# A nanobody against the ribonuclease P protein component

The ribonuclease P protein component posed a problem of mixed chemistry. The protein is rich in arginine, yet the site considered here also held acidic side chains, threonines, leucines and glycine-containing loops. A binder covering such a surface has to bury nonpolar atoms while compensating any polar groups that it cuts off from water.

Target sequence: MLPAANRMRRSDEFARTFRRGTRRGTRRLVVHAATTDAGEPPRVGFVVSKAVGGAVVRNRVKRRLRAVLMHRVTDLLPGTLVVVRALPPSANATSAELERDVDGSLTSLGLRAKVVPAR

Starting nanobody: QVQLQESGGGLVQPGGSLRLSCAASGFTFSKSAMNWVRQAPEKGLEWVSAISSDGSSSYYKDSVKGRFTVSRDNAKNTLYLQMNSLKPEDAAQYYCAKIEQTKEGIKVYRGQGTQVTVSS

Structure prediction before any mutation:
């Protein structure tokens, strides 16, 4: 479960990220990213279209993607909006495949500052 | 060309204070959020603080909340970080940074940095 401060909840943020964001993807998913000009904690949202499958499949894919992002949110740049959009091939993907897809897309977008938490 | 120049670092004792400055040029400073990041030896870049373009909102890493204050003077194109109650874990090279969205992705601009050393 993502921390509340890192959850994208507003539809206008989703729309802004899709309209104004830069995208990188694989055959299974696309990551969209935009900046907010305010420097707040990164916010992450997920879109799993009906084309991916029925409700059970869509919920499973969303749950898996949320788990992947939960372990990465602290490494994302502040002041960014990130939306992960699942494509139909994600329905049959393993968690490891989704993880690699997300990591590759985040790196390609420049979203993963190499930030190590202070001890 | 985005240019950022940090200054104001130095050596202080634990519990001491420093005020960092960042002179900015080559972009419209007043329309850009600004960030402080830091890097300790053998560590990656760590985000410290951010401030909105008009200065109305400020954000801090939990470990520095209450001790650090970010501010800006848009008339002077200058970003500041007031650091109080400094701890040994705050010792690092400090950079001001601008995060910019481009067609190729997200790009981070920073200056050469200024060193903060905390030792008894």
């Amino acid at each position: 479960m993502l921390p509340a401060a890192n959850r994208m909840r507003r539809s206008d943020e989703f729309a802004r990220t899709f309209r104004r964001g830069t995208r990188r993807g694989t055959r299974r998913l696309v990551v969209h990213a935009a900046t907010t000009d305010a420097g707040e904690p990164p916010r992450v949202g997920f879109v799993v279209s009906k084309a991916v499958g029925g409700a059970v499949v869509r919920n499973r894919v969303k749950r898996r993607l949320r788990a992947v992002l939960m372990h990465r949110v602290t490494d994302l740049l502040p002041g960014t909006l990130v939306v992960v959009r699942a494509l139909p091939p994600s329905a049959n993907a393993t968690s490891a495949e989704l993880e690699r897809d997300v990591d590759g897309s985040l790196t390609s977008l420049g979203l993963r500052a190499k930030v190590v938490p202070a001890r | 060309q985005v240019q950022l120049q940090e200054s104001g670092g130095g050596l202080v004792q634990p519990g001491g204070s420093l005020r960092l400055s960042c002179a900015a040029s080559g972009f419209t400073f007043s329309k850009s959020a600004m960030n402080w990041v830091r890097q300790a030896p053998e560590k990656g870049l760590e985000w410290v603080s951010a401030i909105s373009s008009d200065g109305s909102s400020s954000y801090y890493k939990d470990s520095v909340k209450g001790r650090f204050t970010v501010s800006r003077d848009n008339a002077k194109n200058t970003l500041y970080l007031q650091m109080n109650s400094l701890k040994p874990e705050d010792a690092a090279q400090y950079y001001c940074a601008k995060i910019e969205q481009t067609k190729e992705g997200i790009k981070v601009y920073r200056g050469q940095g200024t060193q903060v050393t905390v030792s008894s």

Numbering runs sequentially along each chain and follows no antibody scheme; CDR1, CDR2 and CDR3 are the nanobody's variable loops. All the structures, and every gain, loss or tie in binding, were computed estimates rather than measurements. A script made each candidate from the running best, and replacements were carried forward only when the prediction improved.

## CDR1 and CDR2 at the target's acidic loop

Swapping in A33Y left the nanobody a far weaker predicted binder than the starting design. This CDR1 alanine had rested against target D37 and A38. With tyrosine, no reliable arrangement of the complex emerged, so there were no new contacts to inspect. The large ring may not have fitted beside the target loop.

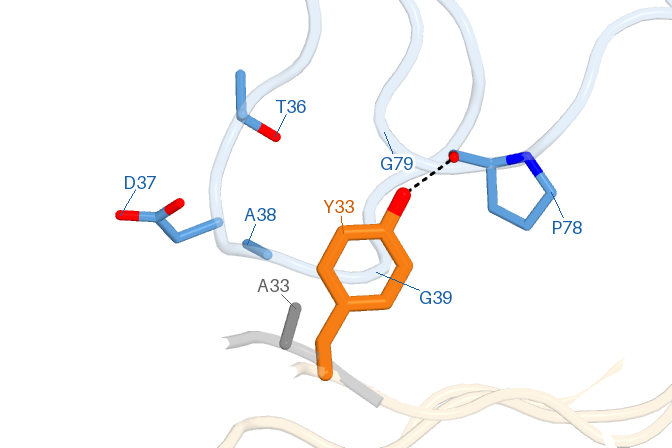
Binder replacement A33Y is shown near target D37, A38, P78 and G79, with the old side chain gray, the new one orange and target residues blue. The close-ups each come from a single predicted structure, whose polar contacts are dashed; the text goes by what most predictions agree on, which may be fewer bonds.

The thing to know about A33G with E104R was that the pair weakened the modelled interaction. Glycine only grazed target D37 and A38, where alanine had packed. In CDR3, binder position 104 kept its hydrogen bond to target R24, which used the binder's backbone. Lost packing or a new positive charge near that arginine could have been responsible, and this candidate did not separate them.

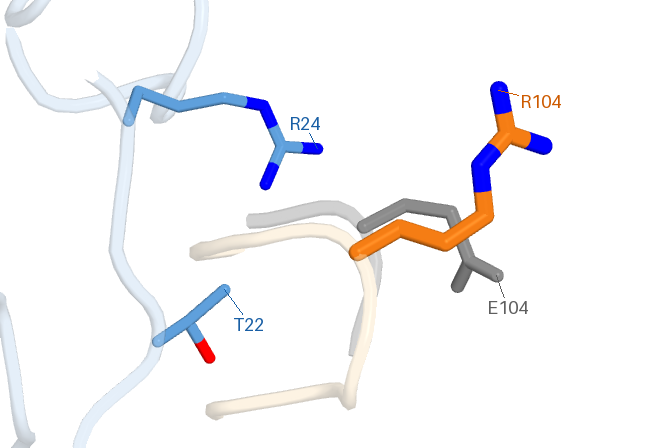
Binder replacement E104R is shown with target T22 and R24.

Predicted binding after A50Q was far weaker. The CDR2 alanine had sat against target G39, and the glutamine variant could not be placed with confidence. Glycine lets a partner approach its backbone closely, so there was probably little room for a longer, polar side chain.

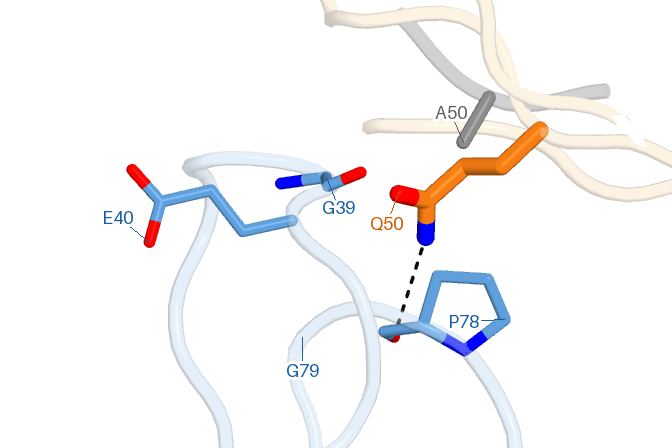
Binder replacement A50Q is shown with target G39, E40, P78 and G79.

## Across the target's strands and neighbouring loops

After I106N, computed binding was far worse than that of the running best. This CDR3 isoleucine had packed against target T35, L77 and L111 while its backbone hydrogen-bonded to that of target L109. Asparagine gave no trustworthy pose. An amide is costly to remove from water, and these largely nonpolar neighbours probably offered little in return.

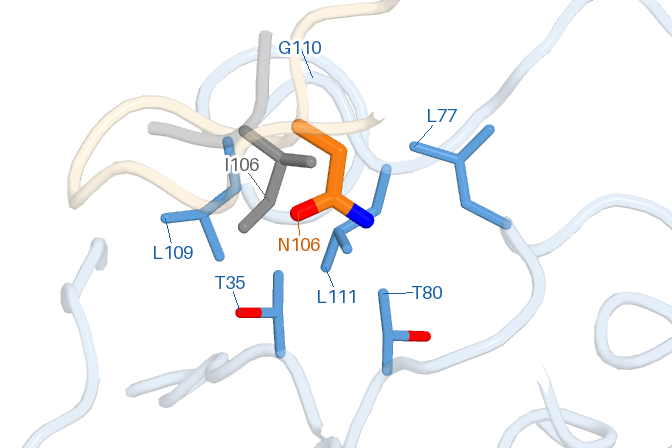
The I106N variant is laid onto the earlier design's pose, near target T35, L77, L109 and L111.

On the next prediction, A33V with Y59H made binding weaker. Valine kept alanine's contacts with target D37 and A38. In CDR2, tyrosine had spanned target G39, E40 and P41, whereas histidine reached only E40. That shrunken footprint was a plausible cause, although valine could have contributed.

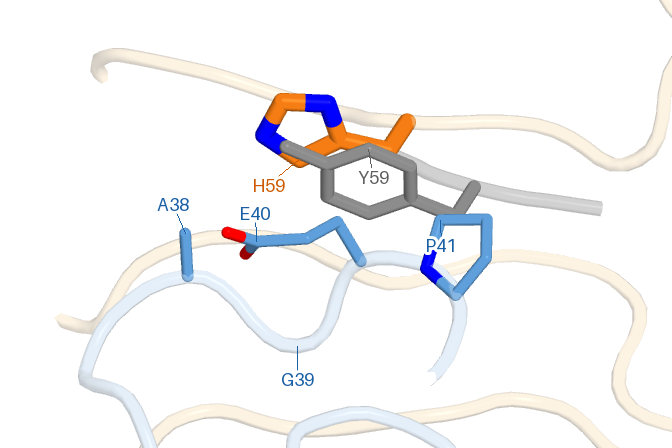
Binder replacement Y59H is shown beside target A38, G39, E40 and P41.

The predicted change in binding for A50H with Q101S was a large decrease. Binder A50 had touched target G39. Binder Q101 had hydrogen-bonded to target T22 and the backbones of R20 and T35, and packed against A34 and T35. The variant had no dependable pose. Histidine may have crowded the interface and serine may have been too short, but neither was tested alone.

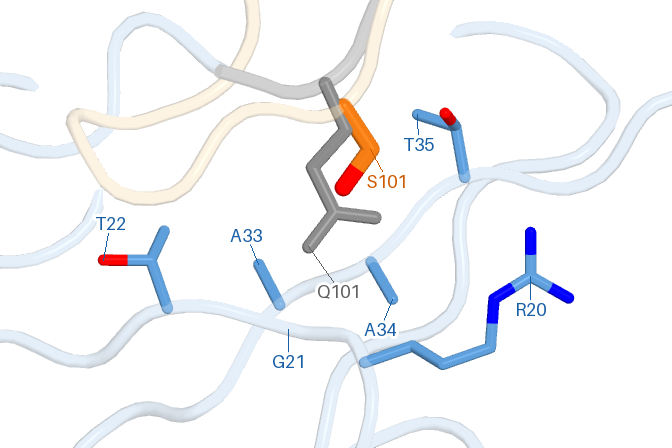
Binder replacement Q101S is shown with target R20 to T22 and A33 to T35.

Swapping in G105W left the nanobody a weaker binder in the model. Glycine had brushed target T22, R24 and L109, and tryptophan merely brushed T22 and R24. The pose shifted, and binder I106 lost its backbone hydrogen bond to target L109. The bulky ring seemed to disturb a neighbour without finding useful packing itself.

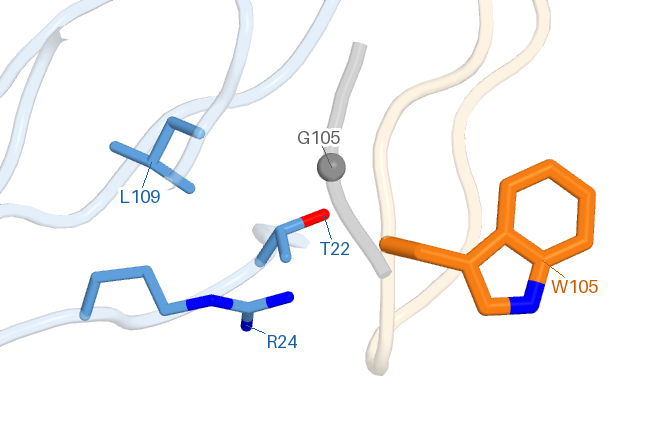
Binder replacement G105W is shown with target T22, R24 and L109.

The thing to know about E100Q was that it strengthened the predicted interaction, and this candidate became the running best. Both residues only skimmed target T35, so direct contact did not explain the gain. Elsewhere, binder I106 gained packing against target A33, while binder V108 packed against target V115 and formed a backbone hydrogen bond with V116. Removing the negative charge may have let CDR3 settle differently.

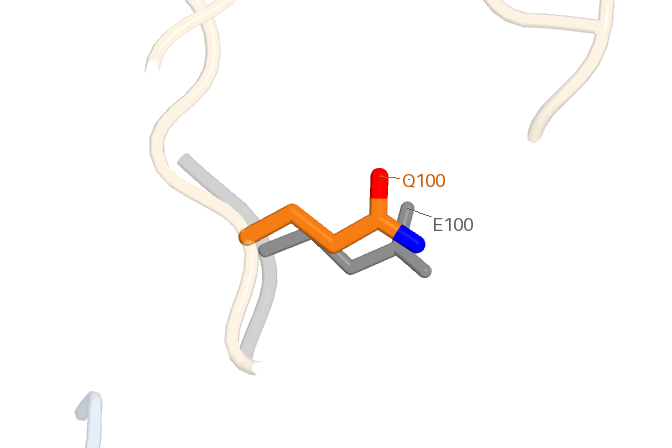
Binder replacement E100Q is shown with no target residue close enough to be drawn.

## CDR2 beside target D37 to P41

Computed binding after S53K was weaker. Lysine kept serine's backbone hydrogen bond with target D37 and added packing and a salt bridge to it, while binder I106 lost its contact with target A33. The local contacts did not account for the decline. Salt bridges near solvent often yield little, because both charges give up water and a long side chain gives up freedom.

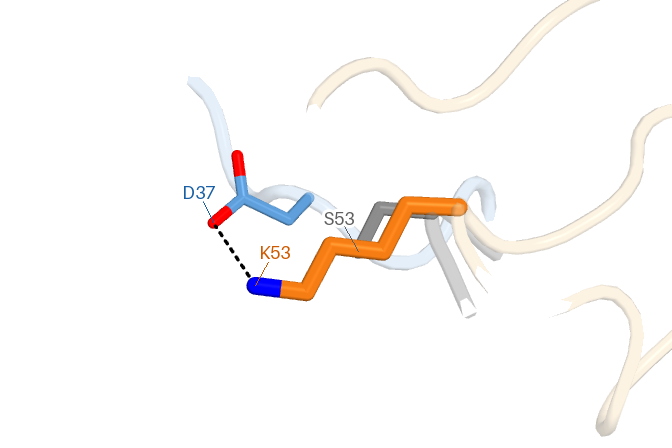
Binder replacement S53K is shown with target D37.

After Y59V, modelled binding was worse than that of the running best. Valine still touched target G39, E40 and P41, and binder A50 gained contact with target P78. However, binder A33, I99 and I106 lost their packing against target A38, P78 and L77, respectively. The short side chain may have kept its partners at the expense of the fit elsewhere.

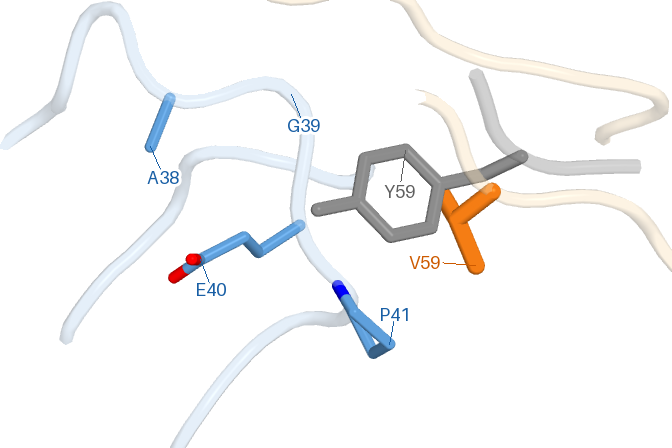
Binder replacement Y59V is shown beside target A38, G39, E40 and P41.

## CDR3 near the target's leucines

On this prediction, G105I made binding weaker. Isoleucine packed against target L109, which glycine had scarcely reached, but binder I106 lost contact with target L77. As with tryptophan, a side chain here appeared to come at a cost to the next residue.

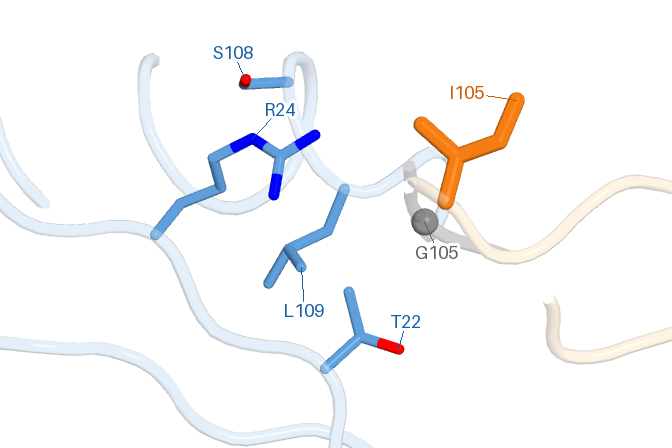
Binder replacement G105I is shown with target T22, R24, S108 and L109.

The computed change in binding for I99L was an increase, and it joined E100Q in the running best. Isoleucine had lain against target L77 and P78, whereas leucine met T35, L77 and G79. Binder framework residue W47 gained target L77, binder A50 moved from target G39 to P78, and binder A33 lost target A38. Binder Q101 exchanged its hydrogen bond to the target's R20 backbone for one to the target's A33 backbone. Since leucine and isoleucine are isomers, the gain probably came from shape, with branching farther from the backbone allowing a different fit.

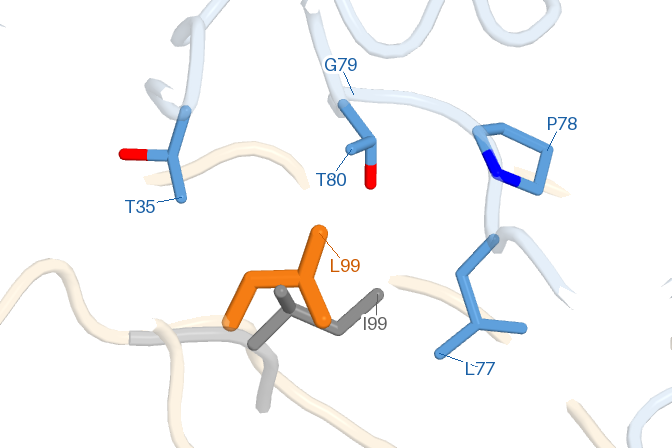
Binder replacement I99L is shown with target T35 and L77 to T80.

Swapping in G105Y left the nanobody a weaker predicted binder. Tyrosine packed against target L109, where glycine had only grazed T22 and L109. Binder Q101 also regained its hydrogen bond to the target's R20 backbone and its packing against T35, so the contacts did not explain the loss. With tryptophan, isoleucine and tyrosine all unfavourable, the loop may have depended on glycine's small size or backbone freedom.

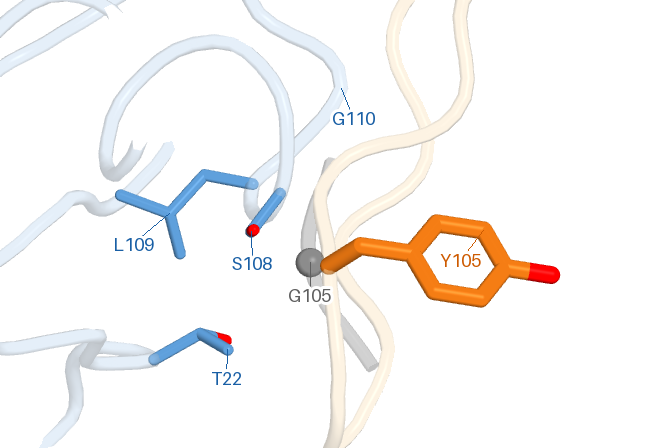
Binder replacement G105Y is shown with target T22, S108, L109 and G110.

## The acidic loop and the strands leading to it

The thing to know about Y59K was that it weakened the computed interaction. Tyrosine's packing across target G39, E40 and P41 dwindled to a glancing contact with G39, and lysine formed no salt bridge with E40. Binder W47 lost target L77, although binder A33 regained target A38. This position seemed to benefit more from packing than from a complementary charge.

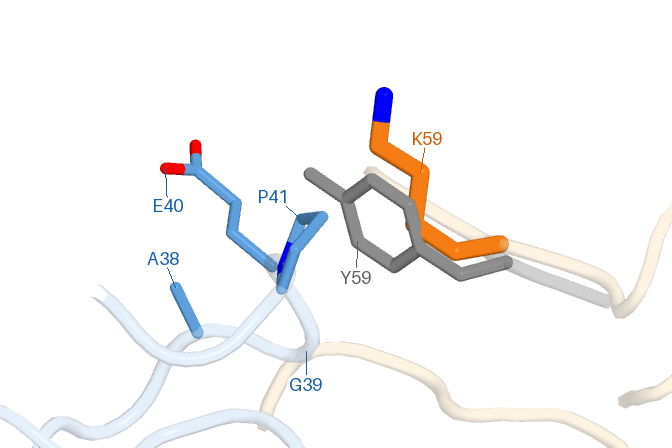
Binder replacement Y59K is shown beside target A38, G39, E40 and P41.

Predicted binding after A33R was far weaker. Alanine had packed against target D37, whereas arginine packed against A38 and hydrogen-bonded to the backbones of T36 and A38. Meanwhile, binder S52 lost target A38, binder S53 lost its backbone hydrogen bond with target D37, and binder L99 lost target G79. The long side chain apparently made its own contacts by displacing those of other residues.

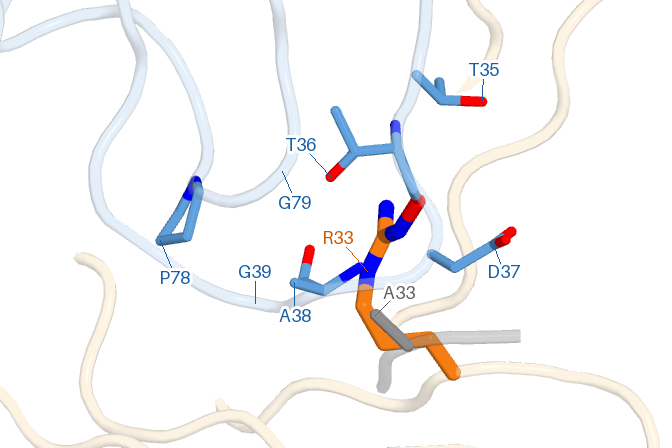
Binder replacement A33R is shown with target T35 to G39, P78 and G79.

After Q101M, expected binding was far worse than that of the running best. Glutamine had hydrogen-bonded to target T22 and the backbones of target A33 and T35, besides touching A34. Methionine packed against target G21, T22 and A34 but made none of those bonds. Binder T102 also lost its backbone hydrogen bond to target T22, and binder L99 lost target G79. Because the two side chains are similar in size, the result pointed to the importance of the amide.

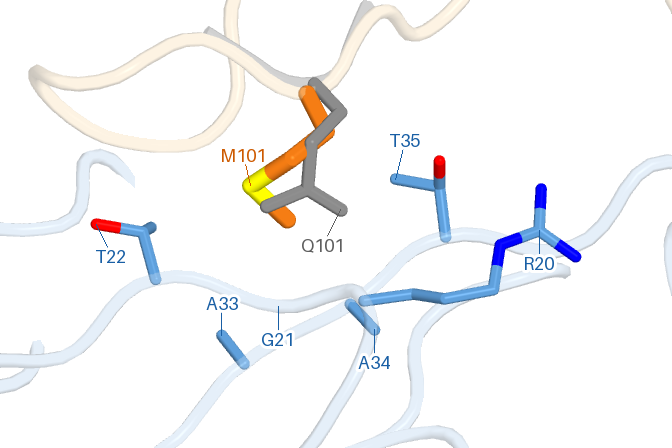
Binder replacement Q101M is shown with target R20 to T22 and A33 to T35.

On this prediction, A33I with Y59L made binding stronger, and both entered the running best. Isoleucine kept alanine's contact with target D37 and also reached P78 and G79. Leucine kept tyrosine's contacts with target G39, E40 and P41 and added P78. New hydrogen bonds linked binder N35 to the target's P78 backbone, binder S53 to target D37, and binder S57 to the target's G39 backbone, although binder L99 lost target T35. The aliphatic side chains may have closed around the target's proline together, but neither could be credited separately.

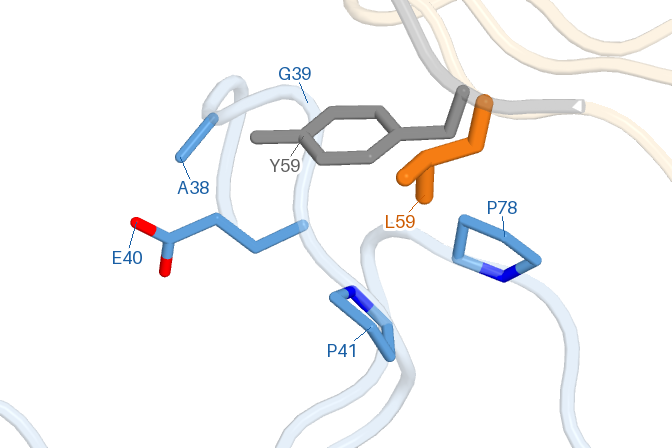
Binder replacement Y59L is shown with target A38 to P41 and P78.

The predicted change in binding for S32H was essentially none, and the running best kept its serine. Both side chains lay at the limit of contact with target D37. Binder S53 lost a hydrogen bond and packing to that aspartate, which suggested that those particular contacts contributed little.

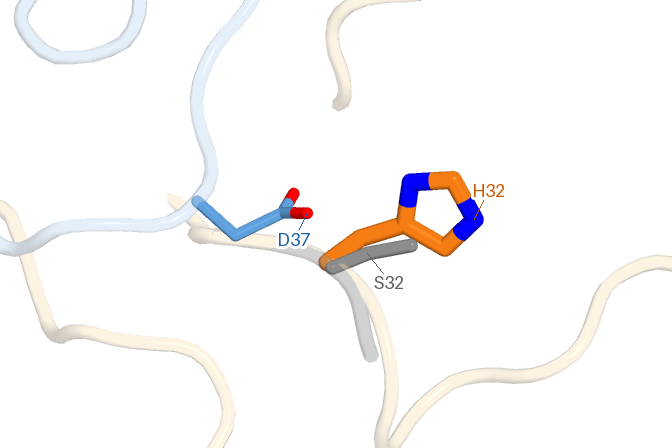
Binder replacement S32H is shown with target D37.

Swapping in I106M left the nanobody a weaker binder in the model. Methionine retained packing against target A33, T35 and L111 and the backbone hydrogen bond with L109, but lost A34. Binder L99 traded target L77 for T35 and T80, and binder Q101 regained its hydrogen bond to the target's R20 backbone. Nonpolar character alone seemed insufficient, and isoleucine's stiffer, branched shape may have fitted better.

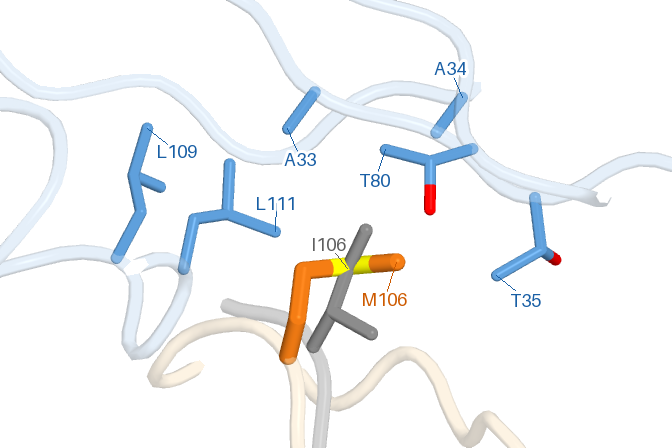
Binder replacement I106M is shown with target A33 to T35, T80, L109 and L111.

## The whole interface

The best design overall carried A33I, Y59L, I99L and E100Q. It was predicted to bind far better than the starting nanobody, and its interface was modelled with confidence.

Final nanobody: QVQLQESGGGLVQPGGSLRLSCAASGFTFSKSIMNWVRQAPEKGLEWVSAISSDGSSSLYKDSVKGRFTVSRDNAKNTLYLQMNSLKPEDAAQYYCAKLQQTKEGIKVYRGQGTQVTVSS

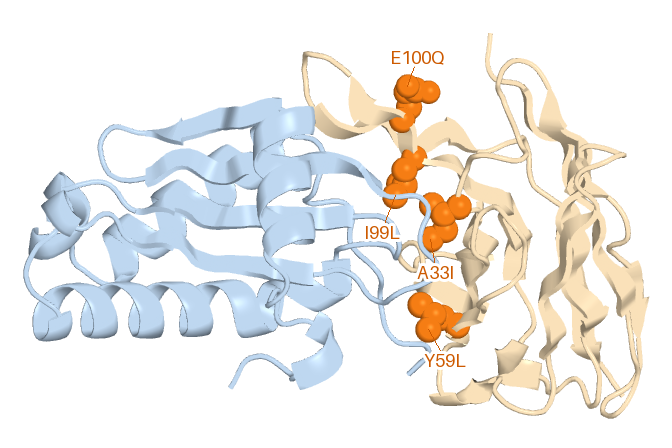
The whole final complex is shown with the target pale blue, the binder pale orange and the side chains that differ from the start as orange spheres.

The predictions favored well-fitted aliphatic side chains around target L77, P78 and G79, with leucine at binder position 99 and, as a pair, isoleucine at 33 and leucine at 59. Binder W47, A50 and V108 completed that patch, although W47 and V108 were never varied. Along the target's strands, the predictions favored isoleucine at binder position 106 for packing and glutamine at 101 for hydrogen bonds. They also preferred a small alanine at binder position 50, neutral glutamine over glutamate at 100, and glycine at 105.

On the binder, the predictions argued against very large residues at 33, glutamine at 50, bulk at 105, loss of the amide at 101, and asparagine or methionine at 106. Valine at 59 was also disfavored, as was lysine at 53 or 59 despite the target's acidic residues nearby. Added contacts alone were a poor guide: what the predictions favored was medium-sized nonpolar side chains against the target's proline and leucines, with hydrogen-bonding partners kept for its accessible backbone.